The target is the peptidoglycan-associated lipoprotein Pal, from Gammaproteobacteria.

Target sequence: MAGMGGSMVSADRIVYFDFDSADIRPESQTIIESNAGYLRGNPRIITQLEGHTDERGSREYNIALGERRANAVRQVMSAMGVSSQQIRVVSYGEERPAASGRDEQSHALNRRVEIVY

Starting minibinder sequence: SAAERDRAFMYELLHAIERLQLEIRRLYFNNGTDAQLDAVEDQLDALFDKIRDNPGRFASPAVQQNFHAILQEAKDDFLDVRAELRRRARAAQ

Predicted structure:
């Protein structure tokens, strides 16, 4: 029985943000730190940090905001000693929503960085 | 707790560095003035002092050094932007 699914990663891989912010919330710190520890323990593994926004604002503004969010996560990982060679940053802005509604619950789900392996 | 305060210190420091990195980019694109550049340099210097003067607030000396390296990259970018803005000013004469 090979129980190898996603259980090798002990932490969530999604970081959520407040409206118009790239500040790391306190509740997201352990998520990022756990993934940074995994990357440090596995030097050949590369993560892609994918930044996302809700749909409010221009597409151009949201590409930049998504990049800021992904870079904020990257800088935490770098502060914890993850090599820049293990981290790629991409922003999708508003173009890849996790939720399609226009209510605050949907917006909150879309304001995120995904830590992809 | 002390651990929670130290974590908050480190994240606030990262946020401050990120805000300066954004400001450096804004000055590059908007032809920042010498006064604005001086203000950024003063803030970079203050953050270097904050890292140096608070060694016990970092999880380890290695983490402190990682913060120093992140800030040094921001300083190097700032120096490049200042040099470029000085070139632009000379070319406009």
């Amino acid at each position: 029985m090979a129980g190898m699914g996603g259980s090798m990663v002990s932490a969530d891989r999604i970081v959520y943000f407040d409206f118009d912010s790239a500040d790391i919330r306190p509740e997201s710190q352990t998520i990022i730190e756990s993934n940074a520890g995994y990357l440090r323990g596995n030097p050949r593994i590369i993560t892609q940090l994918e930044g996302h926004t809700d749909e409010r604002g221009s597409r151009e503004y949201n590409i930049a905001l998504g990049e800021r969010r992904a870079n904020a996560v990257r800088q935490v990982m770098s502060a914890m000693g993850v090599s820049s060679q293990q981290i790629r940053v991409v922003s999708y802005g508003e173009e890849r929503p996790a939720a399609s509604g226009r209510d605050e619950q949907s917006h909150a789900l879309n304001r995120r960085v995904e830590i992809v392996y | 707790s002390a651990a929670e305060r130290d974590r908050a210190f480190m994240y606030e420091l990262l946020h401050a560095i990120e805000r300066l990195q954004l400001e450096i980019r804004r000055l590059y694109f908007n032809n920042g003035t010498d006064a604005q550049l001086d203000a950024v340099e003063d803030q970079l210097d203050a953050l270097f002092d904050k890292i140096r003067d608070n060694p016990g607030r970092f999880a380890s000396p290695a983490v402190q050094q990682n913060f120093h390296a992140i800030l040094q990259e921001a300083k190097d970018d700032f120096l490049d932007v200042r040099a470029e803005l000085r070139r632009r000013a000379r070319a406009a004469q």

Every structure and effect here is a computational prediction, unconfirmed by experiment.

## Step 1: V63→L

What happens to binding if we go with V63→L, in the binder's third helix?

Predicted binding gets weaker. Valine only grazes the target's A79, and leucine brushes both A79 and M80 without settling against either. Such faint contacts do not explain the loss. The starting design remains the incumbent, the best so far and the base for the next edit.

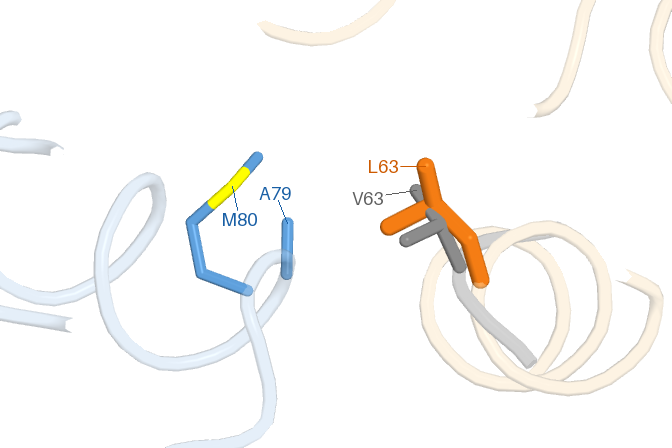
V63→L beside target A79 and M80, with the old side chain in gray, the new one in orange and target residues in blue. Only one of the repeated predictions is pictured each time, with dashes for its possible hydrogen bonds; a bond that most other predictions lack is treated as absent in the text.

## Step 2: Y11→T

How is the thermodynamic favourability of binding affected by Y11→T, in the binder's first helix?

It is predicted to fall sharply. Tyrosine lies against target I24, Q29 and V76 and hydrogen-bonds to E33. With threonine, the binder cannot be placed reliably, probably because so short a side chain cannot span that patch. The incumbent stays.

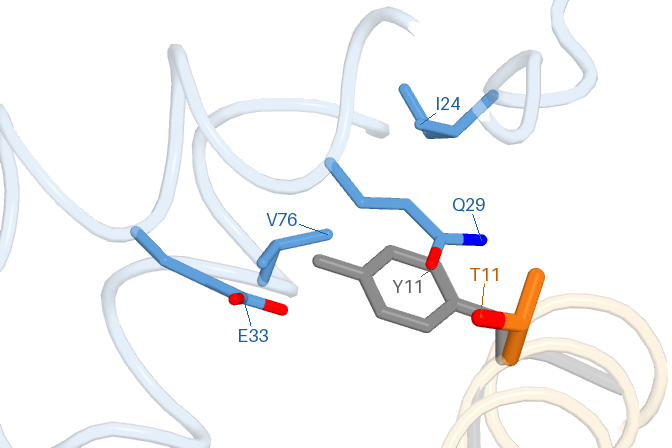
Y11→T laid onto the incumbent's pose, with target I24, Q29, E33 and V76.

## Step 3: Y11→S

Does Y11→S damage binding to the target?

It does; modelled binding suffers badly, and again no dependable bound arrangement emerges. Serine, like threonine, keeps a hydroxyl but lacks the ring that covers target V76 and carries that hydroxyl out to E33. A polar group alone seems insufficient, and the binder keeps Y11.

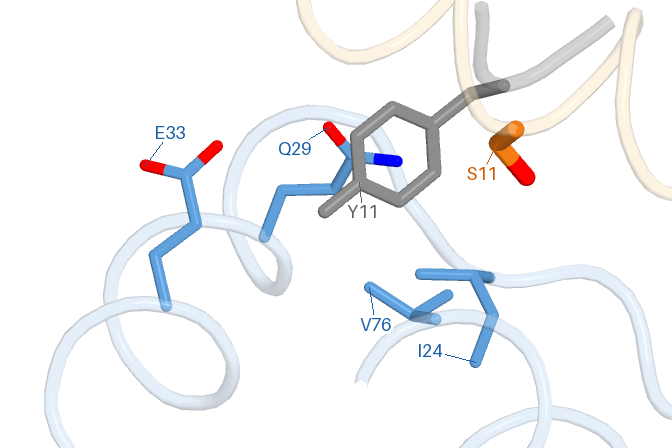
Y11→S with target I24, Q29, E33 and V76.

## Step 4: Q21→N

Does Q21→N, in the first helix, make the binder–target association less stable?

Yes, the predicted association becomes less stable. Glutamine hydrogen-bonds to target Q75, whereas asparagine hardly reaches it. Elsewhere, binder Y11 gains packing against target E33, while binder L14 loses it against target A79. The same amide on a chain one carbon shorter probably falls short of its partner, so Q21 stays.

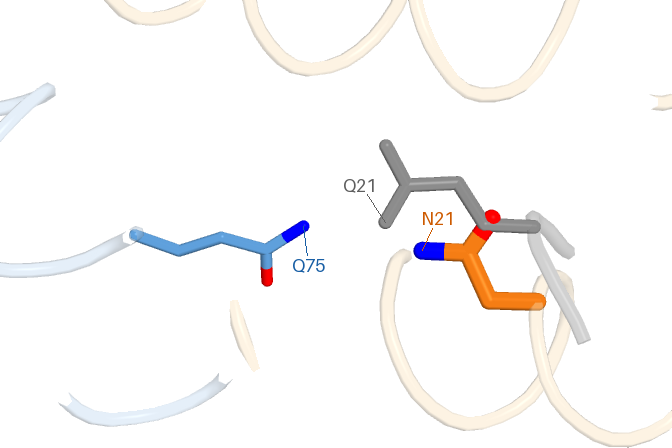
Q21→N beside target Q75.

## Step 5: N66→R

Plainly put, does N66→R, in the third helix, help or harm binding?

It harms predicted binding severely. Asparagine rests against target A79 and hydrogen-bonds to its backbone, while the arginine variant yields no trustworthy placement. A long, charged side chain may not fit where a compact amide does. The edit is dropped.

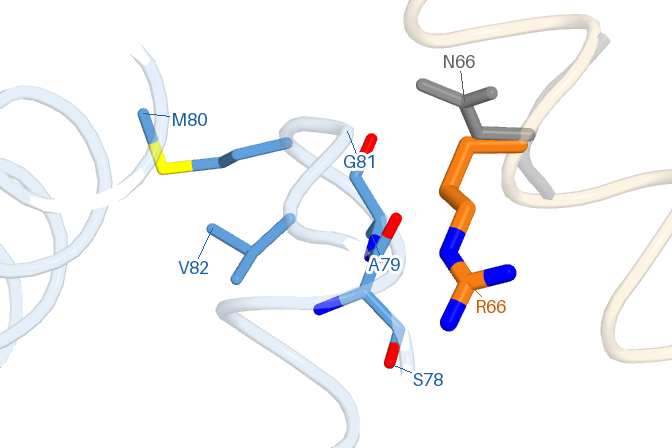
N66→R laid onto the incumbent's pose, with target S78, A79, M80, G81 and V82.

## Step 6: E18→T

What happens to binding with E18→T, in the first helix?

Predicted binding improves greatly. Glutamate only skims target A72 and Q75, whereas threonine sits against target A22. Binder R19 gains packing and a salt bridge with target D23, and binder Q21 now leans on target R68. In exchange, binder Y11 and L14 lose packing against target I24 and A79 respectively, and binder N66 loses its hydrogen bond to the A79 backbone.

Burying an unpaired charge is costly, so a small neutral residue plausibly lets this stretch of helix sit better. The T18 design becomes the incumbent.

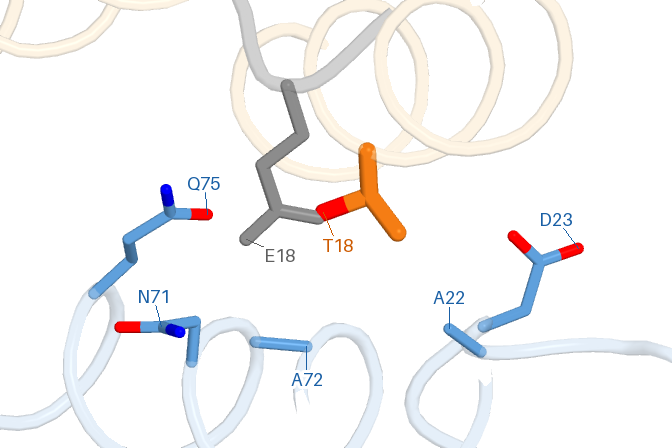
E18→T among target A22, D23, N71, A72 and Q75.

## Step 7: L14→A

How does L14→A, in the first helix, affect the favourability of binding?

It drops steeply in the prediction. Leucine presses against target Q75 and V76, and alanine keeps only Q75. Binder H15 and N66 also lose hydrogen bonds to the target backbone at I24 and S78, although binder T18 gains contacts with target A72 and Q75. The methyl group probably leaves a hydrophobic gap over V76. L14 is retained.

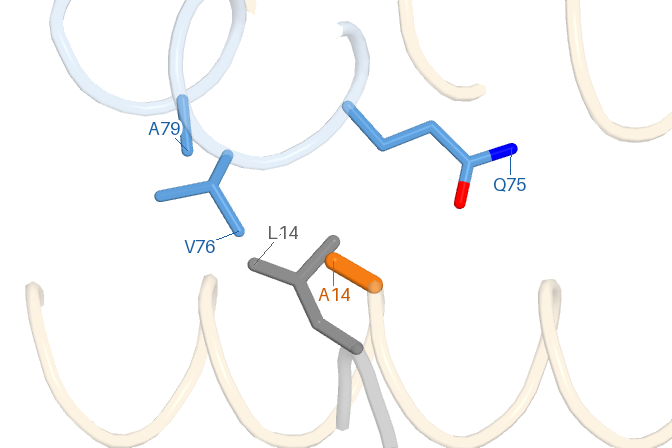
L14→A with target Q75, V76 and A79.

## Step 8: R26→Y

Does R26→Y, further along the first helix, make the association less stable?

Yes, the modelled association becomes far less stable. Arginine forms a salt bridge with target D20, hydrogen-bonds to its backbone and lies against Y61. Tyrosine manages only a glancing contact with Y61. Binder Q21 loses its hydrogen bond to target Q75 and binder F29 its packing against target A64, though binder Y11 regains target I24.

The lost D20 contacts need not be the cause, since a bulky, rigid ring may unsettle its neighbours. The incumbent stands.

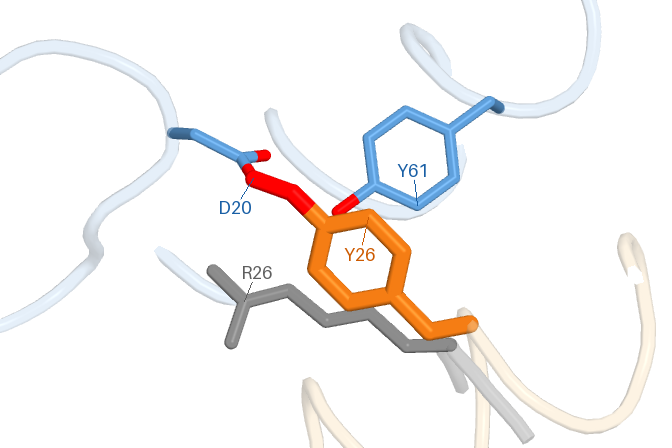
R26→Y beside target D20 and Y61.

## Step 9: R25→L

Does R25→L, in the first helix, help or harm binding?

It helps, according to the prediction. Arginine scarcely meets target A64, while leucine nestles against both Y61 and A64. Binder I70 gains packing against target A79, and binder L22 loses it against target L65. An aromatic ring and a methyl group form a largely nonpolar surface, which likely suits leucine better than a charged residue. L25 joins T18 in the incumbent.

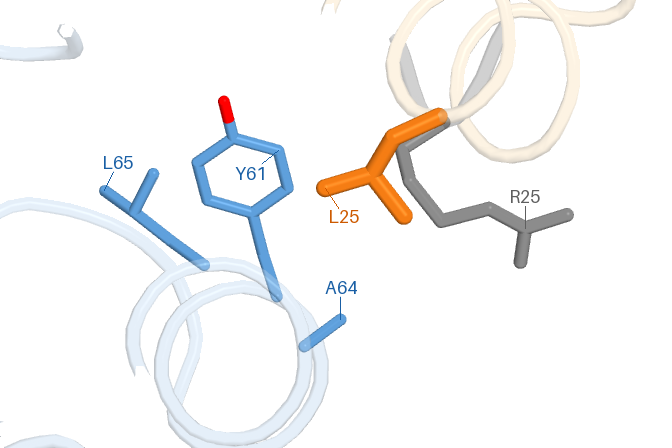
R25→L with target Y61, A64 and L65.

## Step 10: L22→D

What happens to binding if we take L22→D, in the first helix?

Nothing much; predicted binding is roughly unchanged. Leucine rests on target S21. Aspartate keeps that contact, adds packing and a backbone hydrogen bond at target A22, and forms a salt bridge with R68, while neighbouring contacts rearrange around D23. The cost of stripping water from a carboxylate may cancel these gains. The incumbent keeps L22.

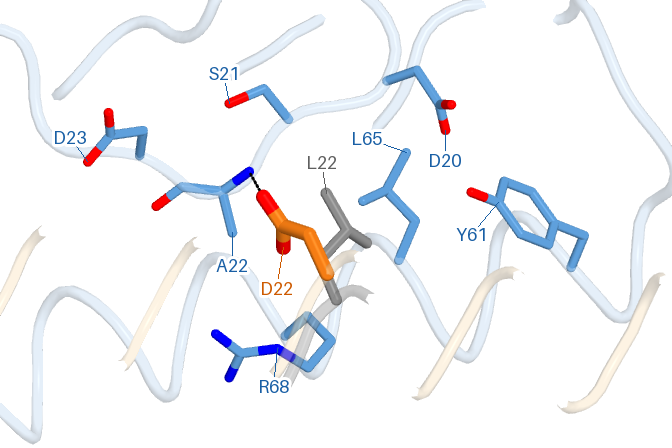
L22→D among target residues including S21, A22, D23 and R68.

## Step 11: R19→M

What becomes of binding with R19→M, also in the first helix?

It is predicted to stay about the same. Arginine packs and forms a salt bridge with target D23, which methionine merely brushes. Meanwhile binder H15 gains a hydrogen bond to D23, and binder L22 gains packing against target A22 and R68, perhaps making up the difference. The edit is not carried forward.

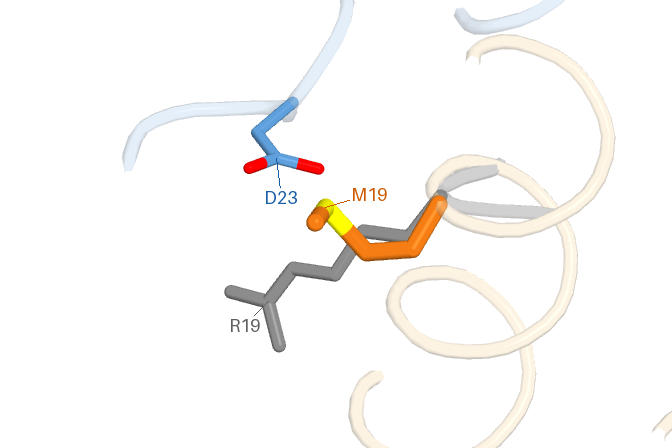
R19→M beside target D23.

## Step 12: F67→V

How is the favourability of binding affected by F67→V, in the third helix?

It is computed to go up. Phenylalanine lies against target A79, which valine hardly touches. However, binder L14 and N66 now both pack against A79, and N66 hydrogen-bonds to its backbone, although L14 gives up target Q75. Removing the large ring may let these neighbours settle around A79. V67 enters the incumbent alongside T18 and L25.

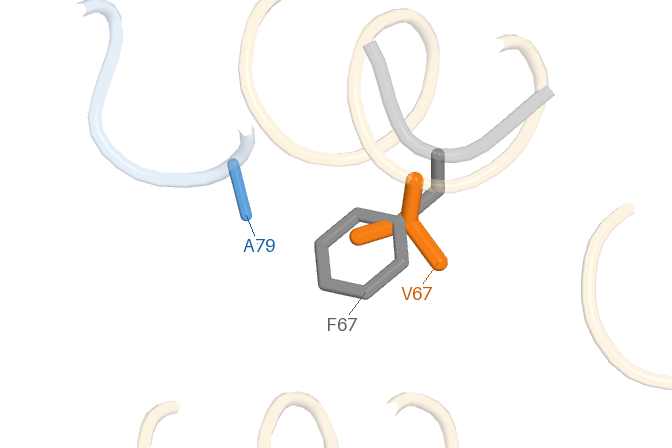
F67→V beside target A79.

## Step 13: Y11→W

Does Y11→W damage binding to the target?

It doesn't; predicted binding holds steady. Tryptophan preserves tyrosine's packing against target Q29, E33 and V76 and its hydrogen bond to E33. It also reaches target I24, and binder M10 meets target M80, without clear benefit. Set against threonine and serine, this suggests that the position needs a large aromatic able to donate a hydrogen bond. Y11 stays.

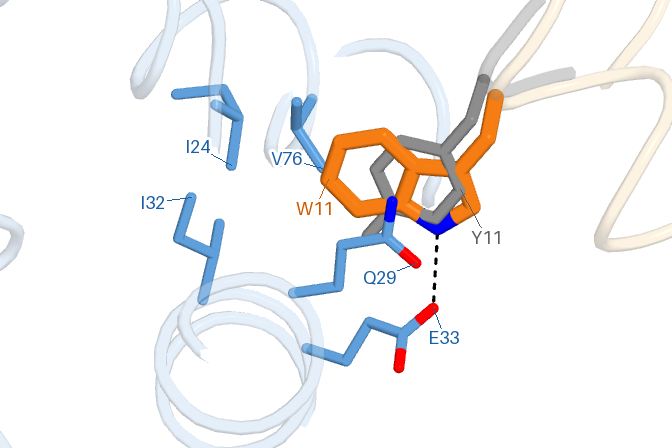
Y11→W among target I24, Q29, I32, E33 and V76.

## Step 14: R26→N

Does R26→N make the association less stable?

No, modelled stability is about the same. Asparagine gives up arginine's salt bridge and backbone hydrogen bond with target D20, and hydrogen-bonds to target Y61 instead. The D20 contacts therefore look replaceable, and tyrosine's earlier loss more likely reflects its shape, although the incumbent has changed since then. R26 is kept.

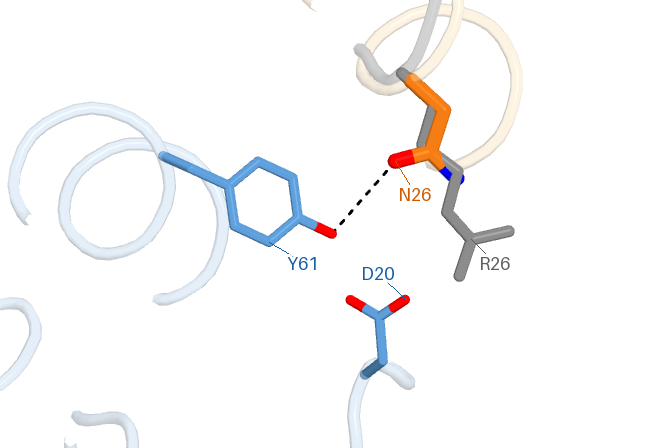
R26→N beside target D20 and Y61.

## Step 15: F29→M

In plain terms, does F29→M, in the first helix, help or harm binding?

Neither, really, as far as the prediction goes. Phenylalanine covers target E60, Y61 and A64, and methionine keeps the first two. Binder L22 and R26 gain contacts with target L65 and Y61 respectively, while binder L14 loses target A79. A flexible nonpolar chain appears to serve about as well as the ring. The incumbent is unchanged.

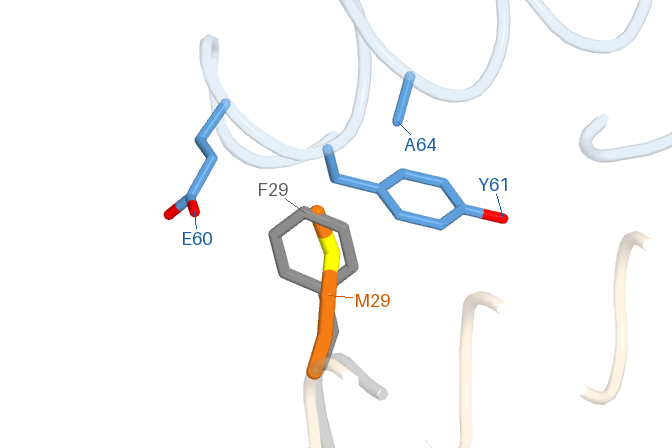
F29→M with target E60, Y61 and A64.

## Step 16: H15→R

What happens to binding if we go with H15→R, in the first helix?

Predicted binding is roughly unchanged. Histidine hydrogen-bonds to the backbone of target I24, whereas arginine lies against target D23 without forming a salt bridge. One modest contact seems to replace another, and H15 stays.

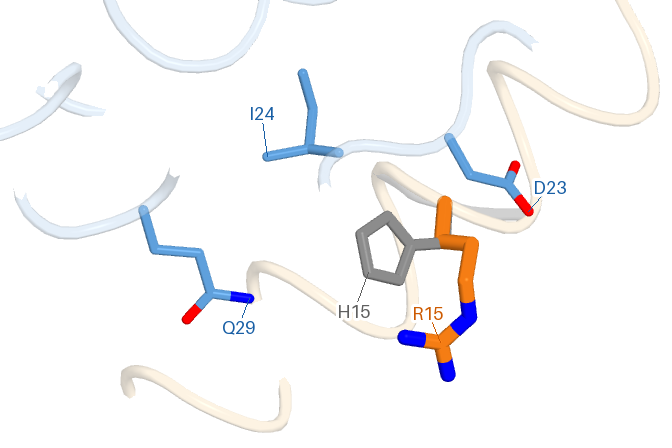
H15→R near target D23, I24 and Q29.

## The best design and what Pal wants

The best design of the series carries E18→T, R25→L and F67→V. It is predicted to bind far better than the start, with a confidently modelled interface.

Final sequence: SAAERDRAFMYELLHAITRLQLEILRLYFNNGTDAQLDAVEDQLDALFDKIRDNPGRFASPAVQQNVHAILQEAKDDFLDVRAELRRRARAAQ

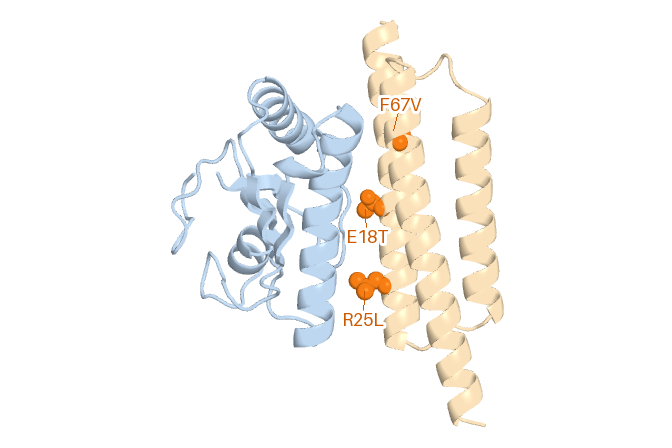
The whole final complex, with the target in pale blue, the binder in pale orange and the side chains that differ from the start as orange spheres.

The predictions favour an interface carried mainly by the binder's first helix. They call for a large, hydrogen-bonding aromatic at 11, facing target Q29, E33 and V76, and leucine's bulk at 14, also against V76. Position 18 does better with small, neutral threonine near target A22, position 21 with glutamine's reach to target Q75, and position 25 with nonpolar leucine against target Y61 and A64. On the third helix they favour compact residues around target A79: valine at 63 and 67, and asparagine at 66.

Binder positions 15, 19, 22 and 29 each tolerate the one alternative tried, and 26 accepts arginine or asparagine, so an added salt bridge is no guarantee of better predicted binding. The predictions argue against shrinking 11, 14 or 21, enlarging 63, 66 or 67, leaving glutamate at 18 or arginine at 25, and placing tyrosine at 26.